# Reshaping a nanobody loop against ATP synthase subunit epsilon

An aspartate on one strand of the target met the starting nanobody (VHH) in two ways, hydrogen bonding to both its CDR3 loop and its framework. That target was the epsilon subunit of the F-type H+-transporting ATPase from Eubacteriales, or possibly one domain of it. All structures and binding effects here were computed rather than measured, and could be mistaken.

Target sequence: MKTFPLIISSPDGDLFRGDAGMLILRGTEGDLAIMAGHVPFVTAVVRSNCVVITDTDERKEGVIESGLLTVDADKTTVLTSALTWNK

Starting nanobody: QVQLQESGGGLVQPGGSLRLSCAASGSTDSIDILGWYRQDPGKGRELVALIDTDGSTDYAGSVKGRFTISRDNAKNTVYLEMSSLKPEDTAVYYCNAQRYLRPNIALMFWGQGTQVTVSS

Folding the sequences together gives this model.
Amino acid sequence: MKTFPLIISSPDGDLFRGDAGMLILRGTEGDLAIMAGHVPFVTAVVRSNCVVITDTDERKEGVIESGLLTVDADKTTVLTSALTWNK
Amino acid sequence: QVQLQESGGGLVQPGGSLRLSCAASGSTDSIDILGWYRQDPGKGRELVALIDTDGSTDYAGSVKGRFTISRDNAKNTVYLEMSSLKPEDTAVYYCNAQRYLRPNIALMFWGQGTQVTVSS
Repeated sequence: MKTFPLIISSPDGDLFRGDAGMLILRGTEGDLAIMAGHVPFVTAVVRSNCVVITDTDERKEGVIESGLLTVDADKTTVLTSALTWNK
Repeated sequence: QVQLQESGGGLVQPGGSLRLSCAASGSTDSIDILGWYRQDPGKGRELVALIDTDGSTDYAGSVKGRFTISRDNAKNTVYLEMSSLKPEDTAVYYCNAQRYLRPNIALMFWGQGTQVTVSS
């Protein structure tokens, strides 16, 4: 699985920083799967389940309250008010 | 935009077989990928199988050799033929459709789910 740099940040600091194979969350058009790639994309994130598949194929899952997803040539960034990872 | 309706779930003995079907309606001309995910209570949905419009398939390792995915593009329908079923295959199975917004970004649509229970 190809990977991409992913940063999920809140005002209190980073909630995830590393390489990911996939990011799943809900944008304004519906549920999205983000994979490795460089095509620019921006969307608002609504309250939803957030799933990160890491570069070691580990699944992290939690609830994201809101945010802004950006994909650019270098990385994928999620700026959020809150993300609570499930145990 | 896209509505998905599953059918074919049920109770089956270990070693048995089931065939799941999912019919897509609505904006179906833009569907690139059809497939199946499954979910145990209290867990997230895990991939089972995906099939592209050209027939290319991807399977979870746990189901390879036992499950076969196929699609009928004219009917906008995806099938999952499950054989050699095990108790650990027990789950709610969700139909999934994906439309590429970008080569690396897919918009996903989900069905309501159908229960598959494998027990003696």

Numbering runs sequentially along each chain, without an antibody scheme. The binder's CDR3 lay alongside the target like an extra strand, with N104, A106 and M108 pairing backbone to backbone with target M35, A33 and D31, the aspartate.

## Step 1: R102Q and A106L

Together, R102Q and A106L were expected to improve binding. Glutamine kept arginine's contacts with target V39, P40 and F41. Leucine preserved the backbone bond to target A33 and also reached M35. Nearby, binder N104 gained a hydrogen bond to the M35 backbone and contact with A36, while binder R45 and P103 lost their contacts with target R59 and V39.

Nonpolar packing against methionine is a plausible source of the gain, but neither replacement was tried alone. Both were carried forward.

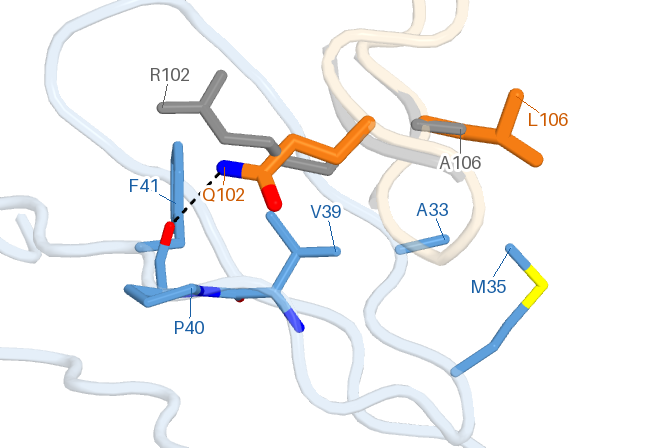
R102Q and A106L near target A33, M35, V39, P40 and F41, with old side chains gray, new ones orange and target residues blue. These views use one predicted model apiece and draw its polar contacts as dashes; some don't hold up in repeat predictions, and the text doesn't count them.

## Step 2: L107P

Owing to L107P, the predicted complex weakened greatly. Leucine had rested against target E29, G30 and L32, whereas the proline variant could not be placed reliably. Proline restricts the backbone and lacks an amide hydrogen, so it may have distorted the paired stretch of CDR3. L107 stayed.

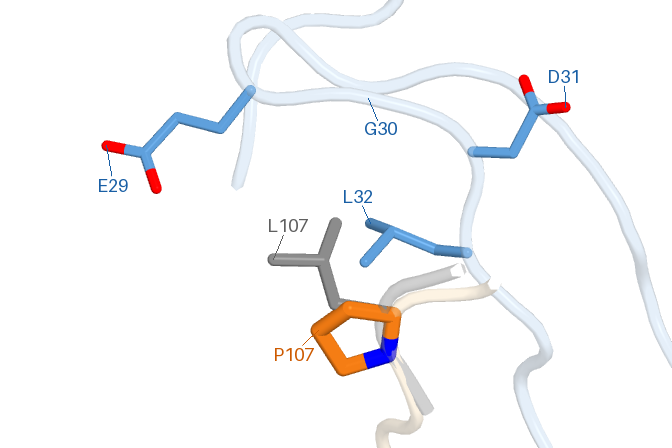
L107P beside target E29, G30, D31 and L32.

## Step 3: N104L and L106Y

N104L with L106Y sharply weakened predicted binding to the target. The original residues had paired with the backbone of target M35 and A33, and no dependable arrangement emerged for their replacements. Losing a polar amide, adding a bulky ring, or both could have been responsible. Neither was kept.

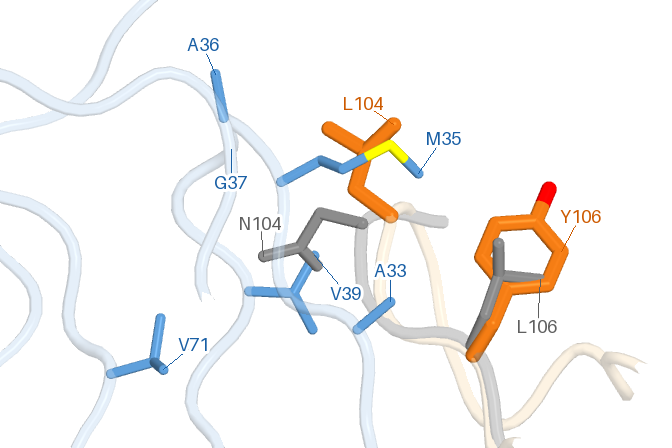
N104L and L106Y near target A33, M35, A36 and G37.

## Step 4: Q102L

Q102L was expected to leave binding about as it was. Leucine still lay against target V39 and F41 but gave up glutamine's hydrogen bond to the P40 backbone. Its greasier side chain may have suited those nonpolar neighbors enough to compensate. The best design so far retained Q102.

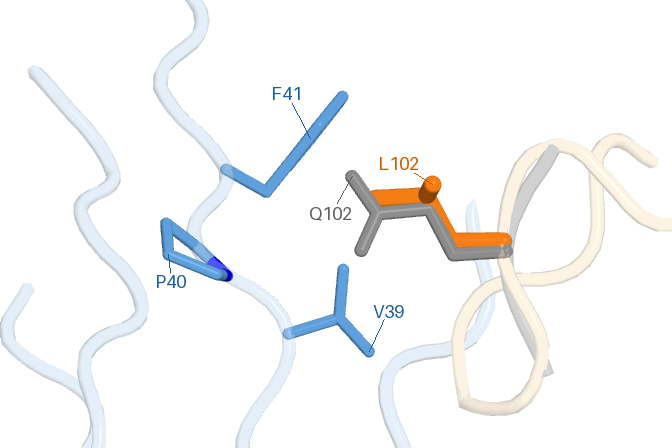
Q102L beside target V39, P40 and F41.

## Step 5: I105K and L107D

With I105K and L107D, the modelled complex became much weaker. Isoleucine had touched target I34 and F41, and leucine had covered target E29, G30 and L32. The variant had no trustworthy binding geometry. Burying charges against nonpolar surface is costly, and target E29 might also have repelled the aspartate, though the two effects were not separated. The pair was dropped.

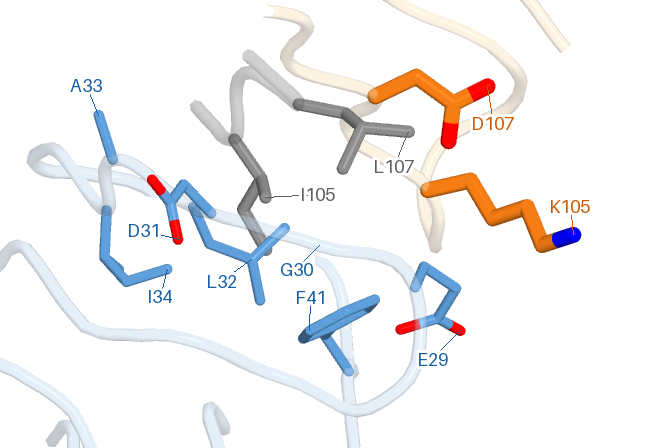
I105K and L107D laid onto the earlier design's pose, near target E29, G30, L32, I34 and F41.

## Step 6: M108R

M108R strengthened predicted binding to the target. Methionine had touched target D31 and paired with its backbone. Arginine did both, added a salt bridge to D31 and reached target I24. Binder L101 also picked up contact with target E29.

A long, positively charged side chain probably suited this spot because it could meet the aspartate's charge without disturbing the backbone pairing. M108R joined R102Q and A106L in the best design so far.

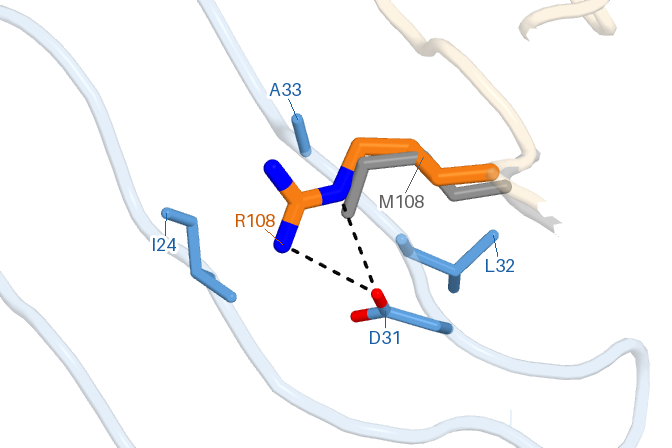
M108R beside target I24, D31, L32 and A33.

## Step 7: N104M and R108T

N104M and R108T together were expected to weaken binding severely. Asparagine had hydrogen bonded to the backbone of target M35, and arginine had formed the salt bridge with target D31. The new contacts could not be established, but methionine has no side-chain hydrogen bond donor and threonine has no charge, so either loss could have mattered. Both were discarded.

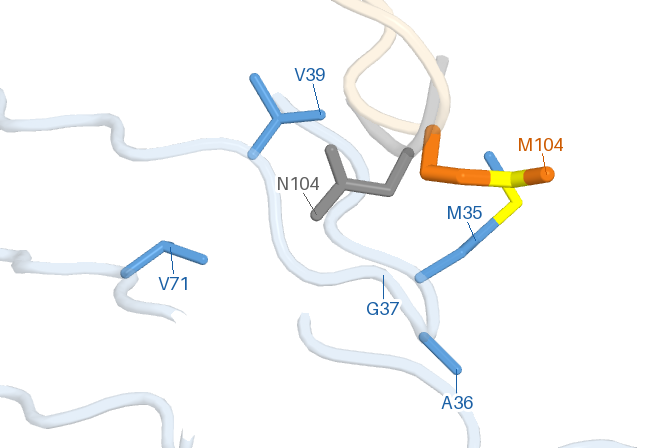
N104M near target M35, A36, G37, V39 and V71.

## Step 8: L107G

Owing to L107G, the computed complex weakened. Where leucine had packed against target E29, G30 and L32, glycine only grazed D31 and L32. Removing the side chain probably left that patch uncovered and made the loop more flexible. Leucine was retained.

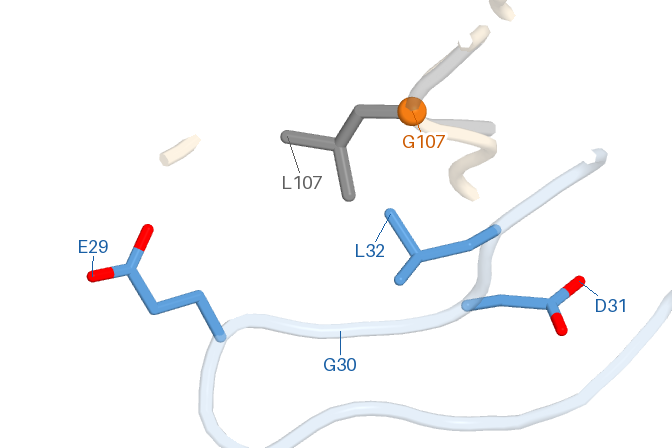
L107G beside target E29, G30, D31 and L32.

## Step 9: Q102G

Q102G weakened modelled binding to the target. Glutamine's packing against target V39 and F41 and its hydrogen bond to P40 disappeared, leaving no lasting contact. Since leucine had lost the same bond at little cost, packing seemed the more important job here, although glycine's flexibility may also have hurt. Q102 stayed.

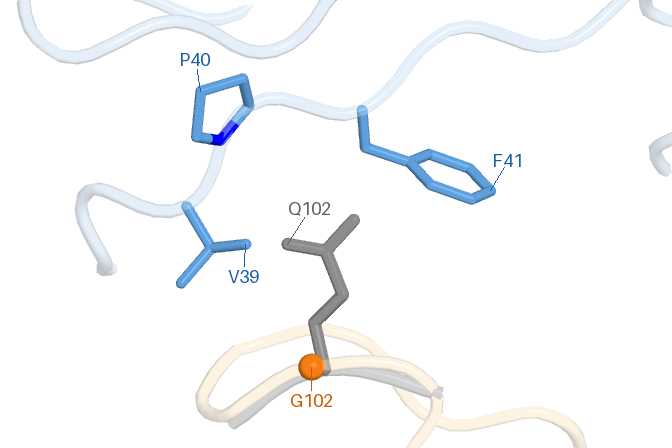
Q102G beside target V39, P40 and F41.

## Step 10: P103A and L107H

P103A with L107H was expected to reduce binding. Position 103 hardly met the target as either proline or alanine. Histidine kept leucine's packing partners and added a hydrogen bond to the backbone of target E29, while binder Q102 shifted its bond from target P40 to V39.

An extra hydrogen bond thus did not guarantee a gain. Histidine may have been too polar beside target L32, or proline may have helped shape the loop. Neither replacement was adopted.

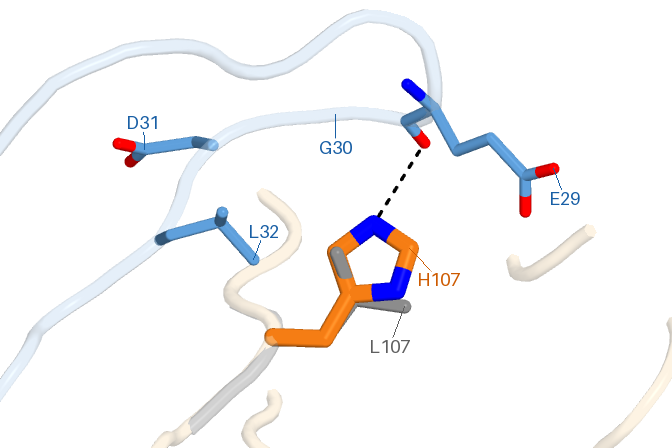
L107H beside target E29, G30, D31 and L32.

## Step 11: N104L

With N104L alone, the predicted complex weakened greatly. Leucine preserved the backbone pairing with target M35 and still touched A36 and G37, but asparagine's additional hydrogen bond to the M35 backbone was gone. This target loop apparently favored a small polar partner for its backbone. N104 was kept.

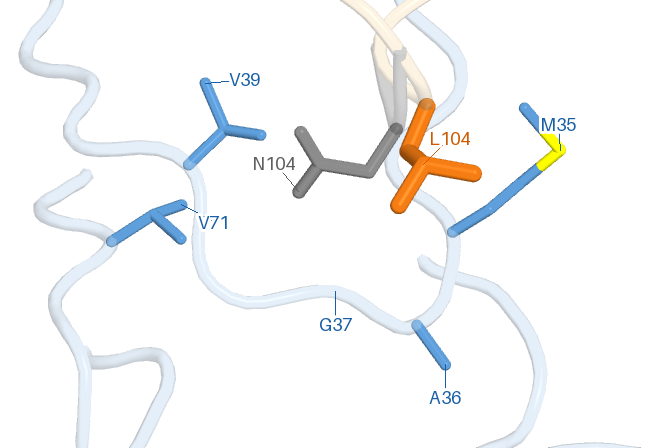
N104L near target M35, A36, G37, V39 and V71.

## Step 12: R108F

R108F greatly weakened computed binding to the target. Phenylalanine held the backbone bond to target D31 and touched A33, but lost the salt bridge and the packing against I24 and D31. Lost charge was probably part of the cost, and a rigid ring may also have fitted less well than flexible arginine or methionine. R108 remained.

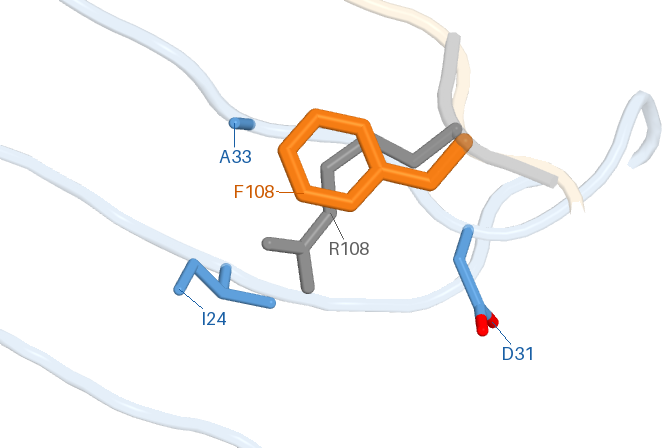
R108F beside target I24, D31 and A33.

## Step 13: L106V and L107I

L106V and L107I together were expected to weaken binding. Valine still paired with target A33 and touched M35, and isoleucine met target E29, G30 and L32 as leucine had. The contacts did not explain the decline. Both new side chains branch close to the backbone, which might have altered the fit. The two leucines stayed.

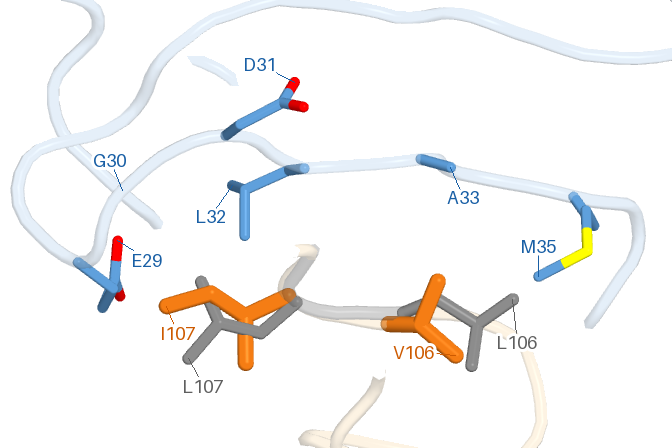
L106V and L107I along target E29, G30, L32, A33 and M35.

## Step 14: L106Y

Owing to L106Y, the modelled complex became far weaker. Tyrosine kept the backbone bond to target A33 and packed against both A33 and M35, so its contacts offered no clear cause. Its large ring or polar hydroxyl may have been hard to accommodate, and it was not kept. Each replacement from step 3 had now proved costly alone.

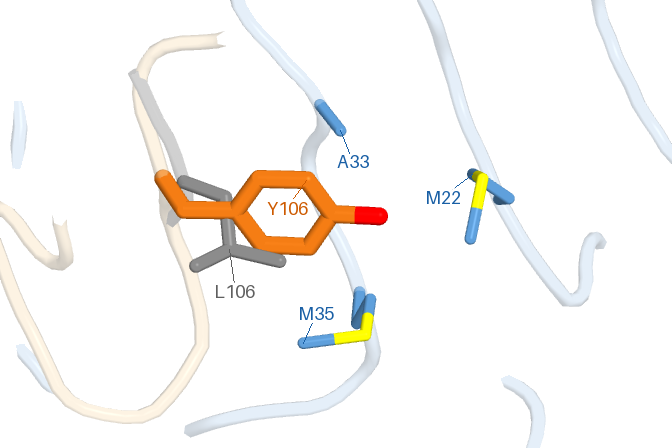
L106Y near target M22, A33 and M35.

## Step 15: L101K

L101K weakened predicted binding to the target. Leucine had touched target E29, and lysine added a salt bridge to it along with contact with F41. However, binder N104 lost its additional hydrogen bond to target M35 and its contact with A36. That disturbance, or the cost of stripping water from the charges, may have outweighed the new bridge. L101 was retained.

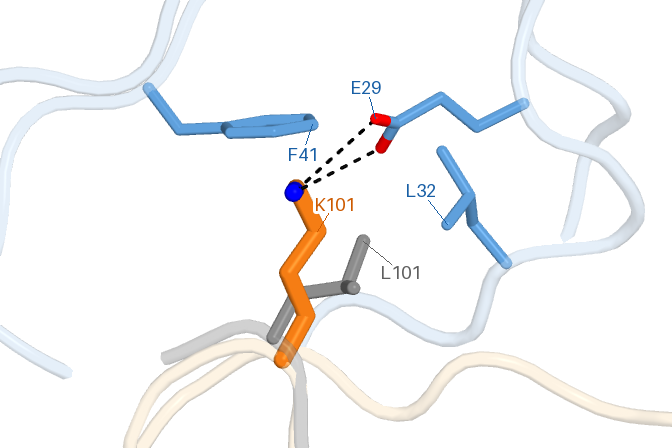
L101K near target E29, L32 and F41.

## Step 16: N104E

N104E was expected to weaken binding. Glutamate maintained the backbone pairing with target M35 and lay against M35, A36 and G37, but lacked asparagine's additional hydrogen bond. Polarity alone seemed insufficient, probably because a carboxylate cannot donate a hydrogen bond to a backbone carbonyl. Asparagine stayed.

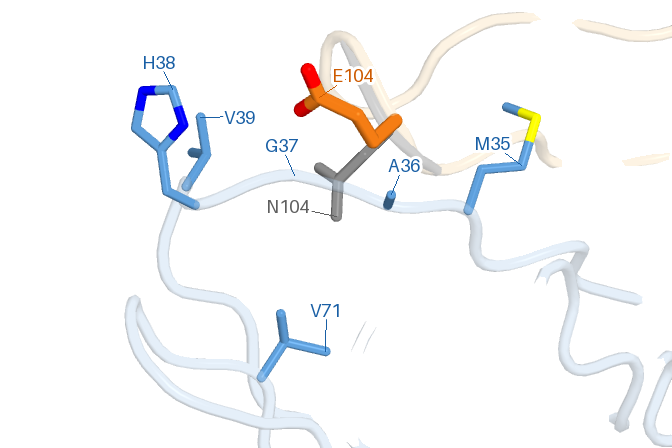
N104E near target M35, A36, G37 and H38.

## The resulting design

The best design overall came from step 6 and carried R102Q, A106L and M108R. It was predicted to bind far better than the starting nanobody, and its interface was modelled with confidence.

Final sequence: QVQLQESGGGLVQPGGSLRLSCAASGSTDSIDILGWYRQDPGKGRELVALIDTDGSTDYAGSVKGRFTISRDNAKNTVYLEMSSLKPEDTAVYYCNAQRYLQPNILLRFWGQGTQVTVSS

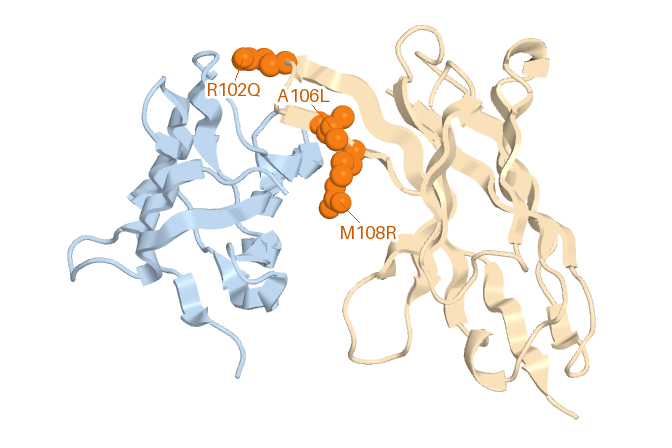
The whole final complex, with the target pale blue, the binder pale orange and the side chains of R102Q, A106L and M108R as orange spheres.

## What this target wants from a binder

The predictions favored a CDR3 whose positions 104, 106 and 108 paired with the backbone of target M35, A33 and D31, supported by a hydrogen bond from framework W110 to D31. Along that stretch, they preferred asparagine at 104 as a compact hydrogen bond donor, leucine at 106 against target M35, and arginine at 108 opposite the aspartate.

Packing filled out the interface. Binder I105 met target F41, and leucines at 101 and 107 covered the region around target E29. Position 102 accepted glutamine or leucine, both able to reach target V39 and F41.

The predictions disfavored aromatic rings at 106 and 108, glycine at 102 or 107, proline at 107, lysine at 101, charges placed together at 105 and 107, and every tested departure from asparagine at 104.